# Fitting a nanobody to the phosphohistidine phosphatase SixA

The surface this nanobody covers is a patchwork of loops and helices, where acidic side chains and arginines lie among prolines and aromatic rings. It belongs to SixA, a phosphohistidine phosphatase from Chloroflexota.

The target sequence, possibly one domain of the protein, is: MELYFFRHGHAEDAQGPDFDDYARKLTDKGVERTQDAARALHKLGVKPARIYTSPRLRARQTADILSSTLGITPEARDEVNFGFNPQFIPALIHDLTNDLAVLFVGHEPDLSITVCALVGGGEIEMKKGGIARVDLLARTPLRGMLMWVLTPRVLEVVAG

The starting nanobody is: EVQLVESGGGLVQPGGSLRLSCAASGFFLFRNDMSWVRQAPGKGLEWIGRIKPGGSTKYNPSLKSLVTISRDNSKNTLYLQMNSLRAEDTATYYCATNAYDLRTRKVKKYWGQGTTVTVSS

Predicted structure:
Amino acid sequence: MELYFFRHGHAEDAQGPDFDDYARKLTDKGVERTQDAARALHKLGVKPARIYTSPRLRARQTADILSSTLGITPEARDEVNFGFNPQFIPALIHDLTNDLAVLFVGHEPDLSITVCALVGGGEIEMKKGGIARVDLLARTPLRGMLMWVLTPRVLEVVAG
Amino acid sequence: EVQLVESGGGLVQPGGSLRLSCAASGFFLFRNDMSWVRQAPGKGLEWIGRIKPGGSTKYNPSLKSLVTISRDNSKNTLYLQMNSLRAEDTATYYCATNAYDLRTRKVKKYWGQGTTVTVSS
Repeated sequence: MELYFFRHGHAEDAQGPDFDDYARKLTDKGVERTQDAARALHKLGVKPARIYTSPRLRARQTADILSSTLGITPEARDEVNFGFNPQFIPALIHDLTNDLAVLFVGHEPDLSITVCALVGGGEIEMKKGGIARVDLLARTPLRGMLMWVLTPRVLEVVAG
Repeated sequence: EVQLVESGGGLVQPGGSLRLSCAASGFFLFRNDMSWVRQAPGKGLEWIGRIKPGGSTKYNPSLKSLVTISRDNSKNTLYLQMNSLRAEDTATYYCATNAYDLRTRKVKKYWGQGTTVTVSS
């Protein structure tokens, strides 16, 4: 099973009451770079059977843009919100066969920590609008191999 | 069902201290910004402060020296410590959050019922 971890795109700074972090949206730059990423991922043959996203607006917008090219309607899941870690993955994939792929749209530092936990350690840097691919080797315990990490710049070049 | 329940209010003497609790259920407190707000009799709502998922706090500058917000994630409970209480701190105290409702797929604002603090000599 292929797992993809996408960090939401470039977002506006917080502007208003402390309660509004759910409403922080993508910038125009974040939208454009995510559109490039969607085209790049299509060219790379990324075909998720599911897209799960954090319910925060910047992540939902990112997932919606990716879905416009990848063809799968995103599902908002609180498991992918702040505090995401490998313990939450089994419930999200339990009904999927090993030949399928899943895309998670979430936040740092949770995504990089999750990826490193799945592959046995290390450090990676997940840029806004970047993506990592982990191929599962086992589900119990959850263990995988890091296949690649792509920055927004690489995705932009691939998109053409 | 998302629910917030405040407790720990009551009568306290001027100069005294009090710790309020807010028990959360139906969501994880550590995933969301959590806030304390109060309303004195005959007045509007006054923001006290908030704690972020990462644990950082921010306070109303006029109250900063008097209050401390903390939490216990294992108990899913938010706290407000108040010190050097004065008569003007008499109010109903509420905890509040915005949280994602999986059923409606919308962010909703949730408030507790409040707990009353009376500071009286």

Numbering runs sequentially along each chain, with no antibody scheme. All structures and outcomes here are model predictions, so experiments might show different effects on binding.

Each step makes one or more swaps in the template, the best design so far. The nanobody's three binding loops are called CDR1, CDR2 and CDR3. At the outset, it cannot be placed on the target with confidence.

## The CDR3 and CDR1 loops

What happens with tyrosine in place of Asn98, proline in place of Ala99 and phenylalanine in place of Tyr100, all in the binder's CDR3? The variant scores below the template and is dropped. Neither design has a reliable position on the target, so contacts cannot explain the difference.

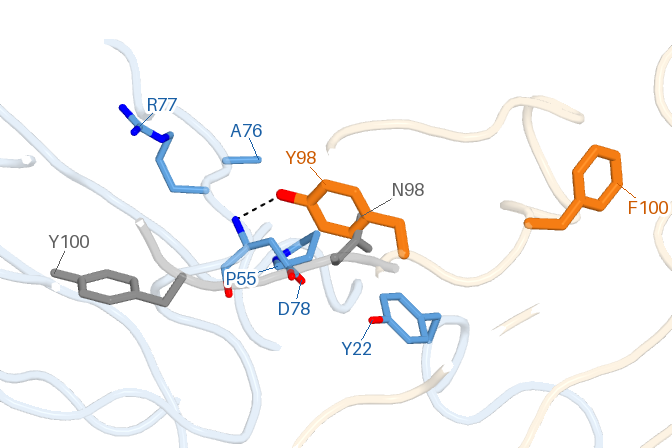
Tyrosine in place of Asn98 and phenylalanine in place of Tyr100, with the old binder laid onto the new pose, old side chains gray, new ones orange and target residues such as Tyr22 and Pro55 blue. Here and below, any dashes link polar atoms that lie close in one sampled model; some don't hold up in repeat predictions, and the text doesn't count them.

How about asparagine in place of Arg31 and arginine in place of Asp33 in CDR1, with isoleucine in place of Asn98? This step is computed to be unfavorable. It rearranges the charges of CDR1, but the binder's placement remains uncertain.

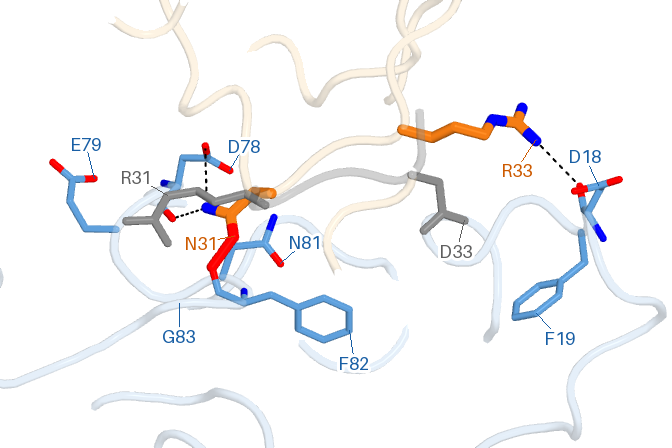
Asparagine in place of Arg31 and arginine in place of Asp33, with target Asp18, Asp78 and Phe82.

What comes of arginine in place of Asn32, histidine in place of Ser35 and arginine in place of Tyr100? Together they are predicted to be harmful. The added positive charge in CDR1 and CDR3 yields no dependable pose, and no swap can be singled out.

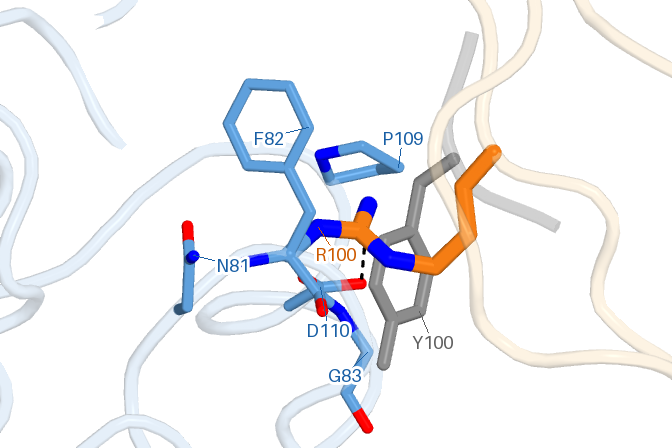
Arginine in place of Tyr100, with the old binder laid onto the new pose, near target Phe82, Pro109 and Asp110.

How does the binder fare with phenylalanine in place of Leu102 in CDR3? It scores above the starting design and becomes the template. A credible pose now appears, with Phe102 resting against target Pro55, Ala76, Arg77 and Asp78. A broad, flat ring probably covers the proline and its neighbors better than branched leucine does.

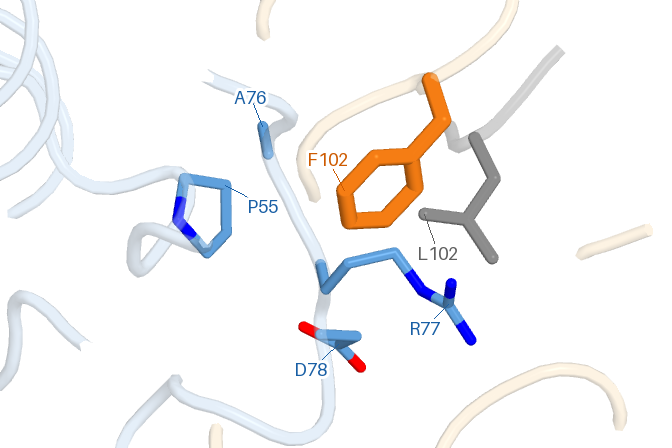
Phenylalanine in place of Leu102, with target Pro55, Ala76, Arg77 and Asp78.

## Around target Asp78, Pro55 and Tyr22

What follows from isoleucine in place of Phe27, tyrosine in place of Arg31 and tyrosine in place of Phe102? The modelled interface deteriorates sharply and the pose becomes uncertain. In the template, binder Phe27 makes no consistent contact, but Arg31 hydrogen bonds through its backbone to target Arg56 and also bonds to the backbone of target Asp78, Asn81 and Phe82. Tyrosine cannot reproduce arginine's spread of hydrogen bond donors. That is a plausible cause, although the new hydroxyl at position 102 may also contribute.

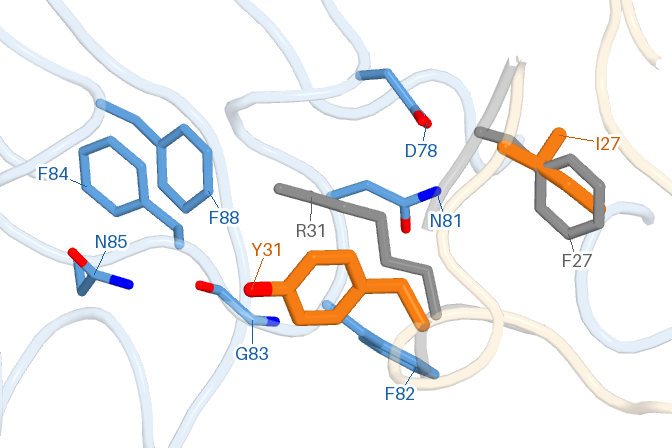
Tyrosine in place of Arg31 and isoleucine in place of Phe27, laid onto the template's pose, with target Asp78, Asn81 and Phe82.

What about leucine in place of Asn32, isoleucine in place of Ala99 and methionine in place of Tyr100? The set is computed to be strongly unfavorable, leaving no trustworthy placement. In the template, binder Asn32 hydrogen bonds to target Tyr22, Ala99 grazes that residue, and Tyr100 lies against target Tyr22, Pro55 and Arg60. Losing the polar amide, losing the ring or crowding position 99 could each matter.

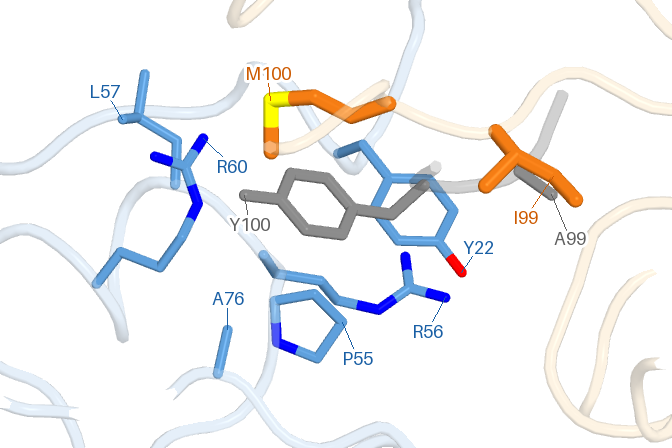
Methionine in place of Tyr100 and isoleucine in place of Ala99, laid onto the template's pose, with target Tyr22, Pro55 and Arg60.

Where do tyrosine in place of Phe27, glutamate in place of Tyr100 and leucine in place of Phe102 lead? The variant scores far below the template and no longer docks convincingly. Both binder rings that touch target Pro55 are gone, and position 102 is back to its starting residue. The lost packing seems a likelier cause than the change at position 27.

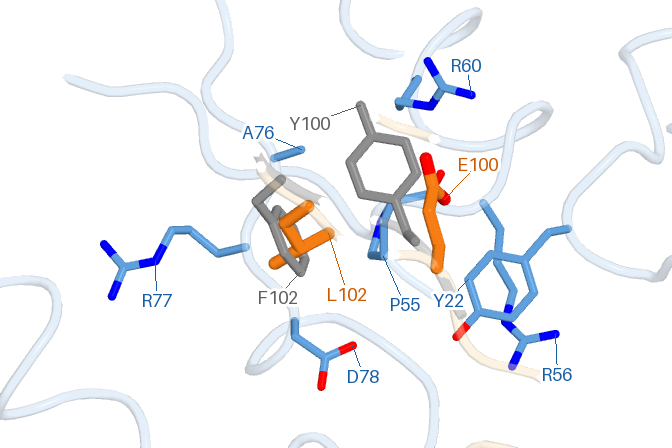
Glutamate in place of Tyr100 and leucine in place of Phe102, with target Tyr22, Pro55, Arg60 and Asp78.

What does threonine in place of Val107 do in CDR3? It is predicted to be harmless but no real help, so the template stays. The two side chains are similar in shape, and each leans on target Tyr22. A salt bridge appears between binder Lys109 and target Asp18 without shifting the outcome.

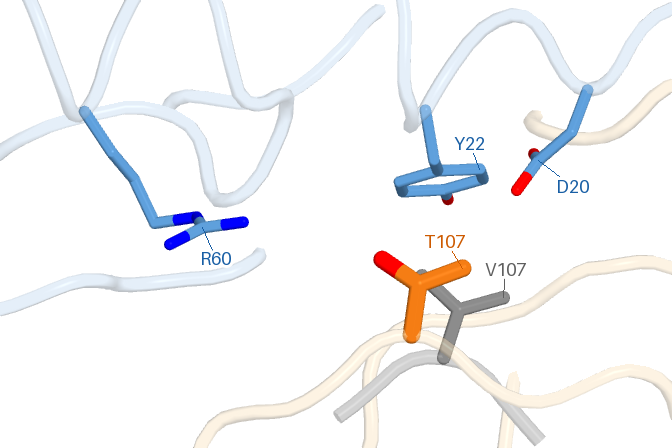
Threonine in place of Val107, with target Asp20, Tyr22 and Arg60.

## CDR2 and the neighboring loops

How does CDR2 respond to leucine in place of Gly54? The design scores about level with the template, and the swap is not kept. Neither residue stays in contact with the target, which may explain the indifference. Elsewhere, binder Arg31 gains contact with target Phe82, to no evident benefit.

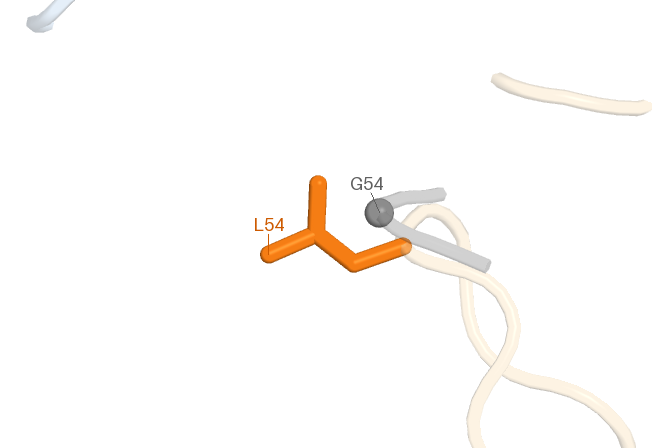
Leucine in place of Gly54, with no target residue close enough to be drawn.

What is the effect of isoleucine in place of Phe30, phenylalanine in place of Tyr100 and glycine in place of Arg105? The combination is predicted to be very harmful, and the pose is no longer reliable. In the template, binder Phe30 only brushes target Phe82 and Gly83, and Arg105 has no lasting partner. Position 100 keeps the ring that meets target Tyr22, Pro55 and Arg60 in the template, so the contacts point to no clear culprit.

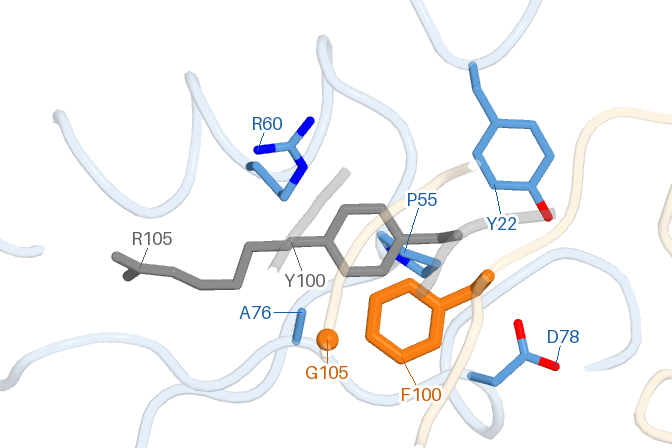
Phenylalanine in place of Tyr100 and glycine in place of Arg105, with target Tyr22, Pro55 and Arg60.

And histidine in place of Asn98, glutamine in place of Tyr100 and histidine in place of Val107? The modelled interface deteriorates badly, with no clear docking position. In the template, binder Asn98 lightly touches target Asp20 and Tyr22, while Tyr100 and Val107 both press against that tyrosine. Flexible, polar glutamine may be a poor substitute for a ring, but either histidine could share the blame.

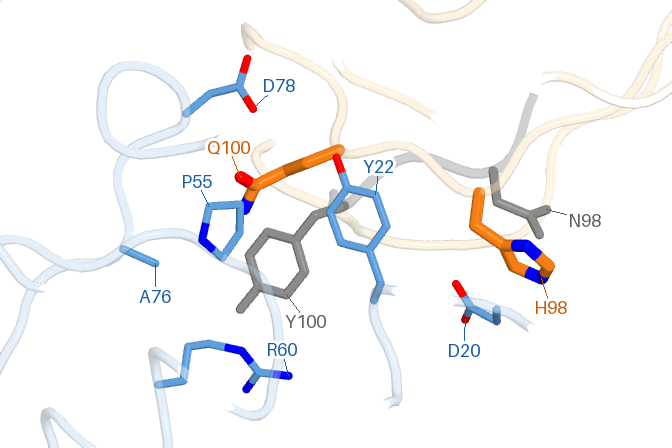
Glutamine in place of Tyr100 and histidine in place of Asn98, with target Asp20, Tyr22, Pro55 and Arg60.

What results from histidine in place of Phe30, proline in place of Ala99 and arginine in place of Phe102? This design scores far below the template and cannot be placed securely. Arginine replaces the binder's packed ring with a positive charge near target Arg56 and Arg77, which could be costly. Proline also restricts the CDR3 backbone, and histidine makes position 30 more polar, so the causes cannot be separated.

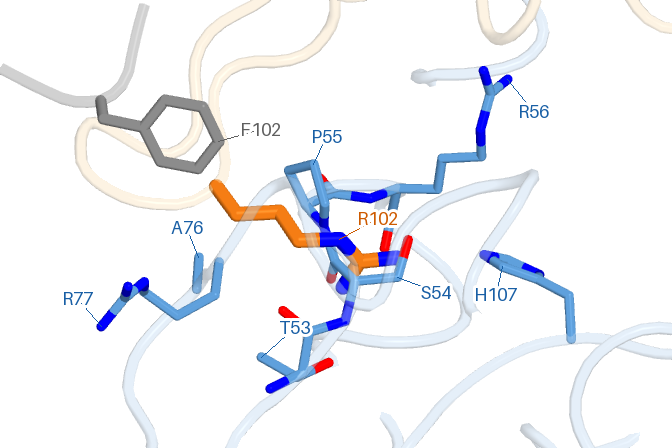
Arginine in place of Phe102, laid onto the template's pose, with target Pro55, Arg56, Ala76 and Arg77.

## CDR1 beside target Phe82 and Tyr22

What does leucine in place of Phe30 do alone? It is computed to be highly unfavorable, and confidence in the pose disappears. The ring's faint contact with target Phe82 and Gly83 does not explain so large an effect. Perhaps it supports the shape of CDR1 next to Arg31, which could also bear on the earlier steps that put isoleucine or histidine here.

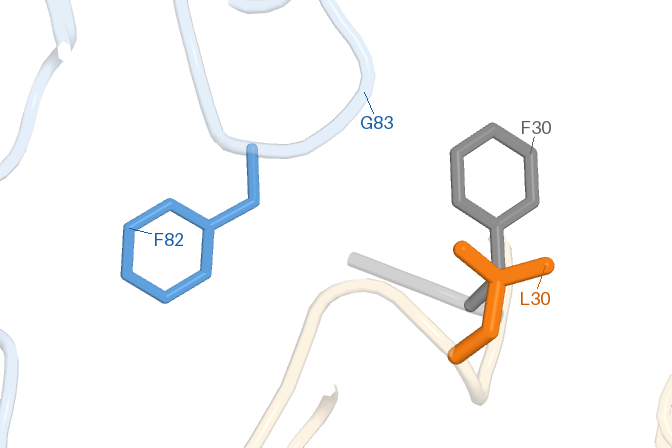
Leucine in place of Phe30, with target Phe82 and Gly83.

How about valine in place of Asn32? The swap is predicted to be very harmful, leaving the binder without a settled position. Asparagine both touches target Tyr22 and hydrogen bonds to it, whereas valine's side chain can form no such bond. Along with the earlier variant carrying leucine here, this suggests that the site favors a polar group.

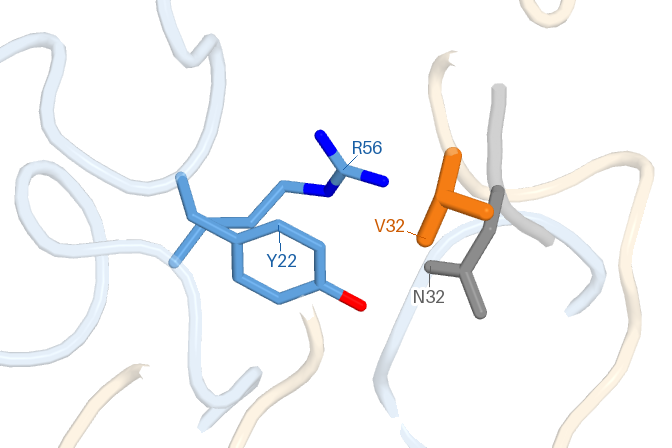
Valine in place of Asn32, with target Tyr22 and Arg56.

## CDR3 beside target Asp20 and Tyr22

What happens with histidine in place of Asn98, phenylalanine in place of Tyr100 and threonine in place of Val107? The modelled interface improves, and all three swaps enter the template. Binder His98 sits against target Asp20, which asparagine only skimmed. Phe100 keeps the contacts with target Tyr22, Pro55 and Arg60, suggesting that the old hydroxyl is dispensable, and Thr107 stays on Tyr22. Elsewhere, the binder's framework Trp47 meets target Pro17, and its Lys109 forms a salt bridge with target Asp18.

Threonine alone was neutral, and the other two swaps have appeared in unfavorable combinations. The credit therefore goes to the group, which shows that a poor combination can contain usable swaps.

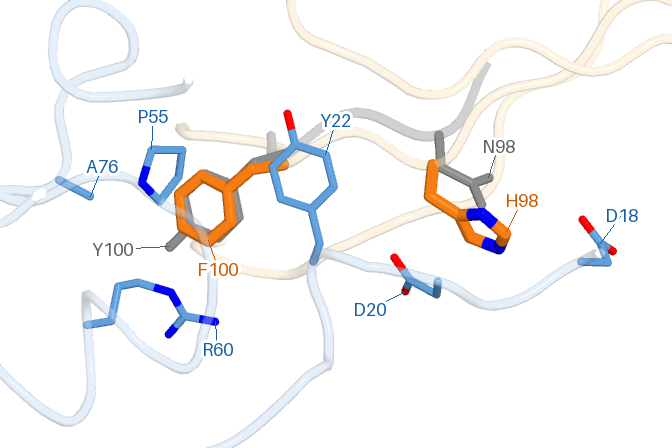
Phenylalanine in place of Tyr100 and histidine in place of Asn98, with target Asp20, Tyr22, Pro55 and Arg60.

What comes of valine in place of Ala99? It is predicted to be helpful and is carried forward. Like alanine, valine only grazes target Tyr22, so direct contact does not explain the gain. Its branched side chain may steady the loop. Meanwhile, binder Phe30 settles against target Gly83, and binder Arg105 comes close to target Arg60, a potentially repulsive pairing.

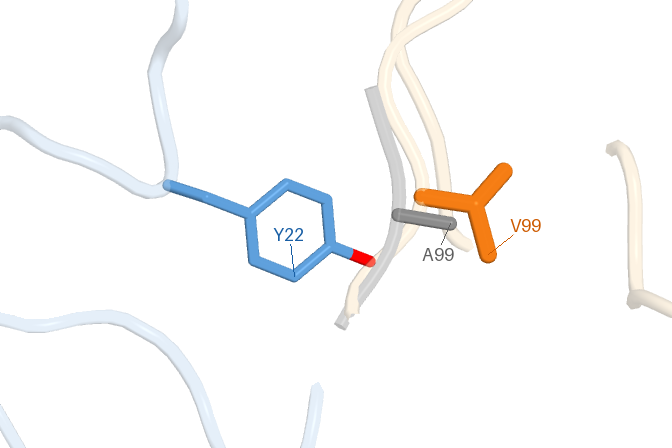
Valine in place of Ala99, with target Tyr22.

How does the design fare with glycine in place of His98? It scores far below the template and loses its defined pose. Glycine removes the side chain that lies against target Asp20 and gives the backbone more freedom, and either change could unsettle CDR3.

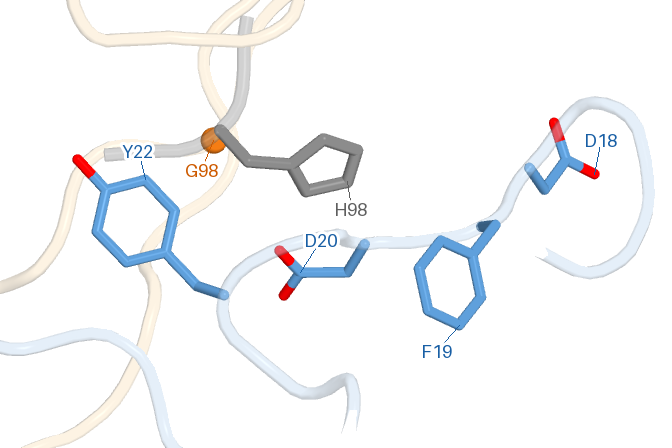
Glycine in place of His98, with target Asp18, Phe19, Asp20 and Tyr22.

## Position 29 in CDR1

What does isoleucine in place of Leu29 change? The step is computed to be about neutral, and the template keeps leucine. Neither isomer holds a steady contact with the target, and their similar size and hydrophobicity probably leave the loop much as it was.

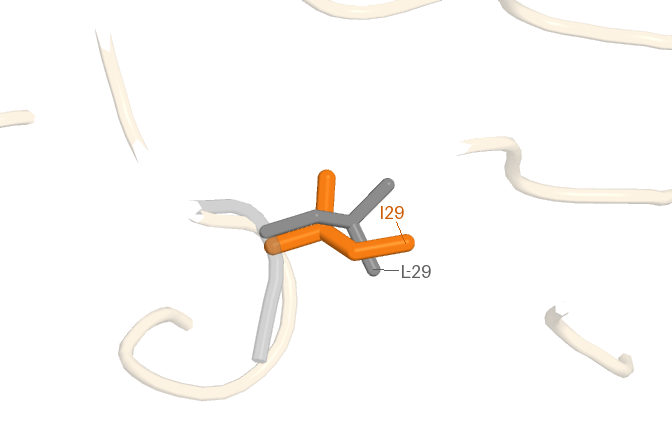
Isoleucine in place of Leu29, with no target residue near enough to be drawn.

## The whole interface

The best design carries His98, Val99, Phe100, Phe102 and Thr107, all in CDR3. It scores far above the start, although its predicted interface is only moderately confident.

Its sequence is: EVQLVESGGGLVQPGGSLRLSCAASGFFLFRNDMSWVRQAPGKGLEWIGRIKPGGSTKYNPSLKSLVTISRDNSKNTLYLQMNSLRAEDTATYYCATHVFDFRTRKTKKYWGQGTTVTVSS

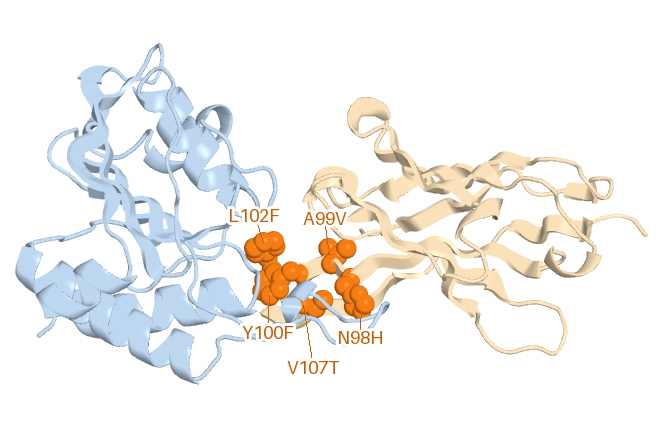
The whole final complex, with the target pale blue, the binder pale orange and side chains that differ from the start as orange spheres.

What, then, does this target want from a binder? The predictions favor aromatic rings at binder positions 100 and 102, the first against target Tyr22, Pro55 and Arg60, the second against Pro55 and the stretch from Ala76 to Asp78. Phenylalanine at 102 and valine at 99 each have the support of a single swap. Histidine at 98 suits target Asp20 as part of a favorable group. Position 107 accepts valine or threonine beside target Tyr22, with threonine also reaching Asp20 in the final model.

In CDR1, the predictions favor keeping Phe30 by target Gly83 and the hydrogen bonding amide of Asn32 by target Tyr22. Binder Arg31, never swapped alone, bonds to the target backbone and ends with a salt bridge to Asp78. The binder's Trp47, Pro53 and Lys109 meet target Pro17, Phe82 and Asp18 respectively, though their importance is untested.

The clearest things to avoid, by these predictions, are leucine at binder position 30, valine at 32 and glycine at 98. Combinations that remove Arg31 or either ring at 100 and 102 also fare poorly, while the single swaps away from the target, at 29 and 54, bring no computed gain.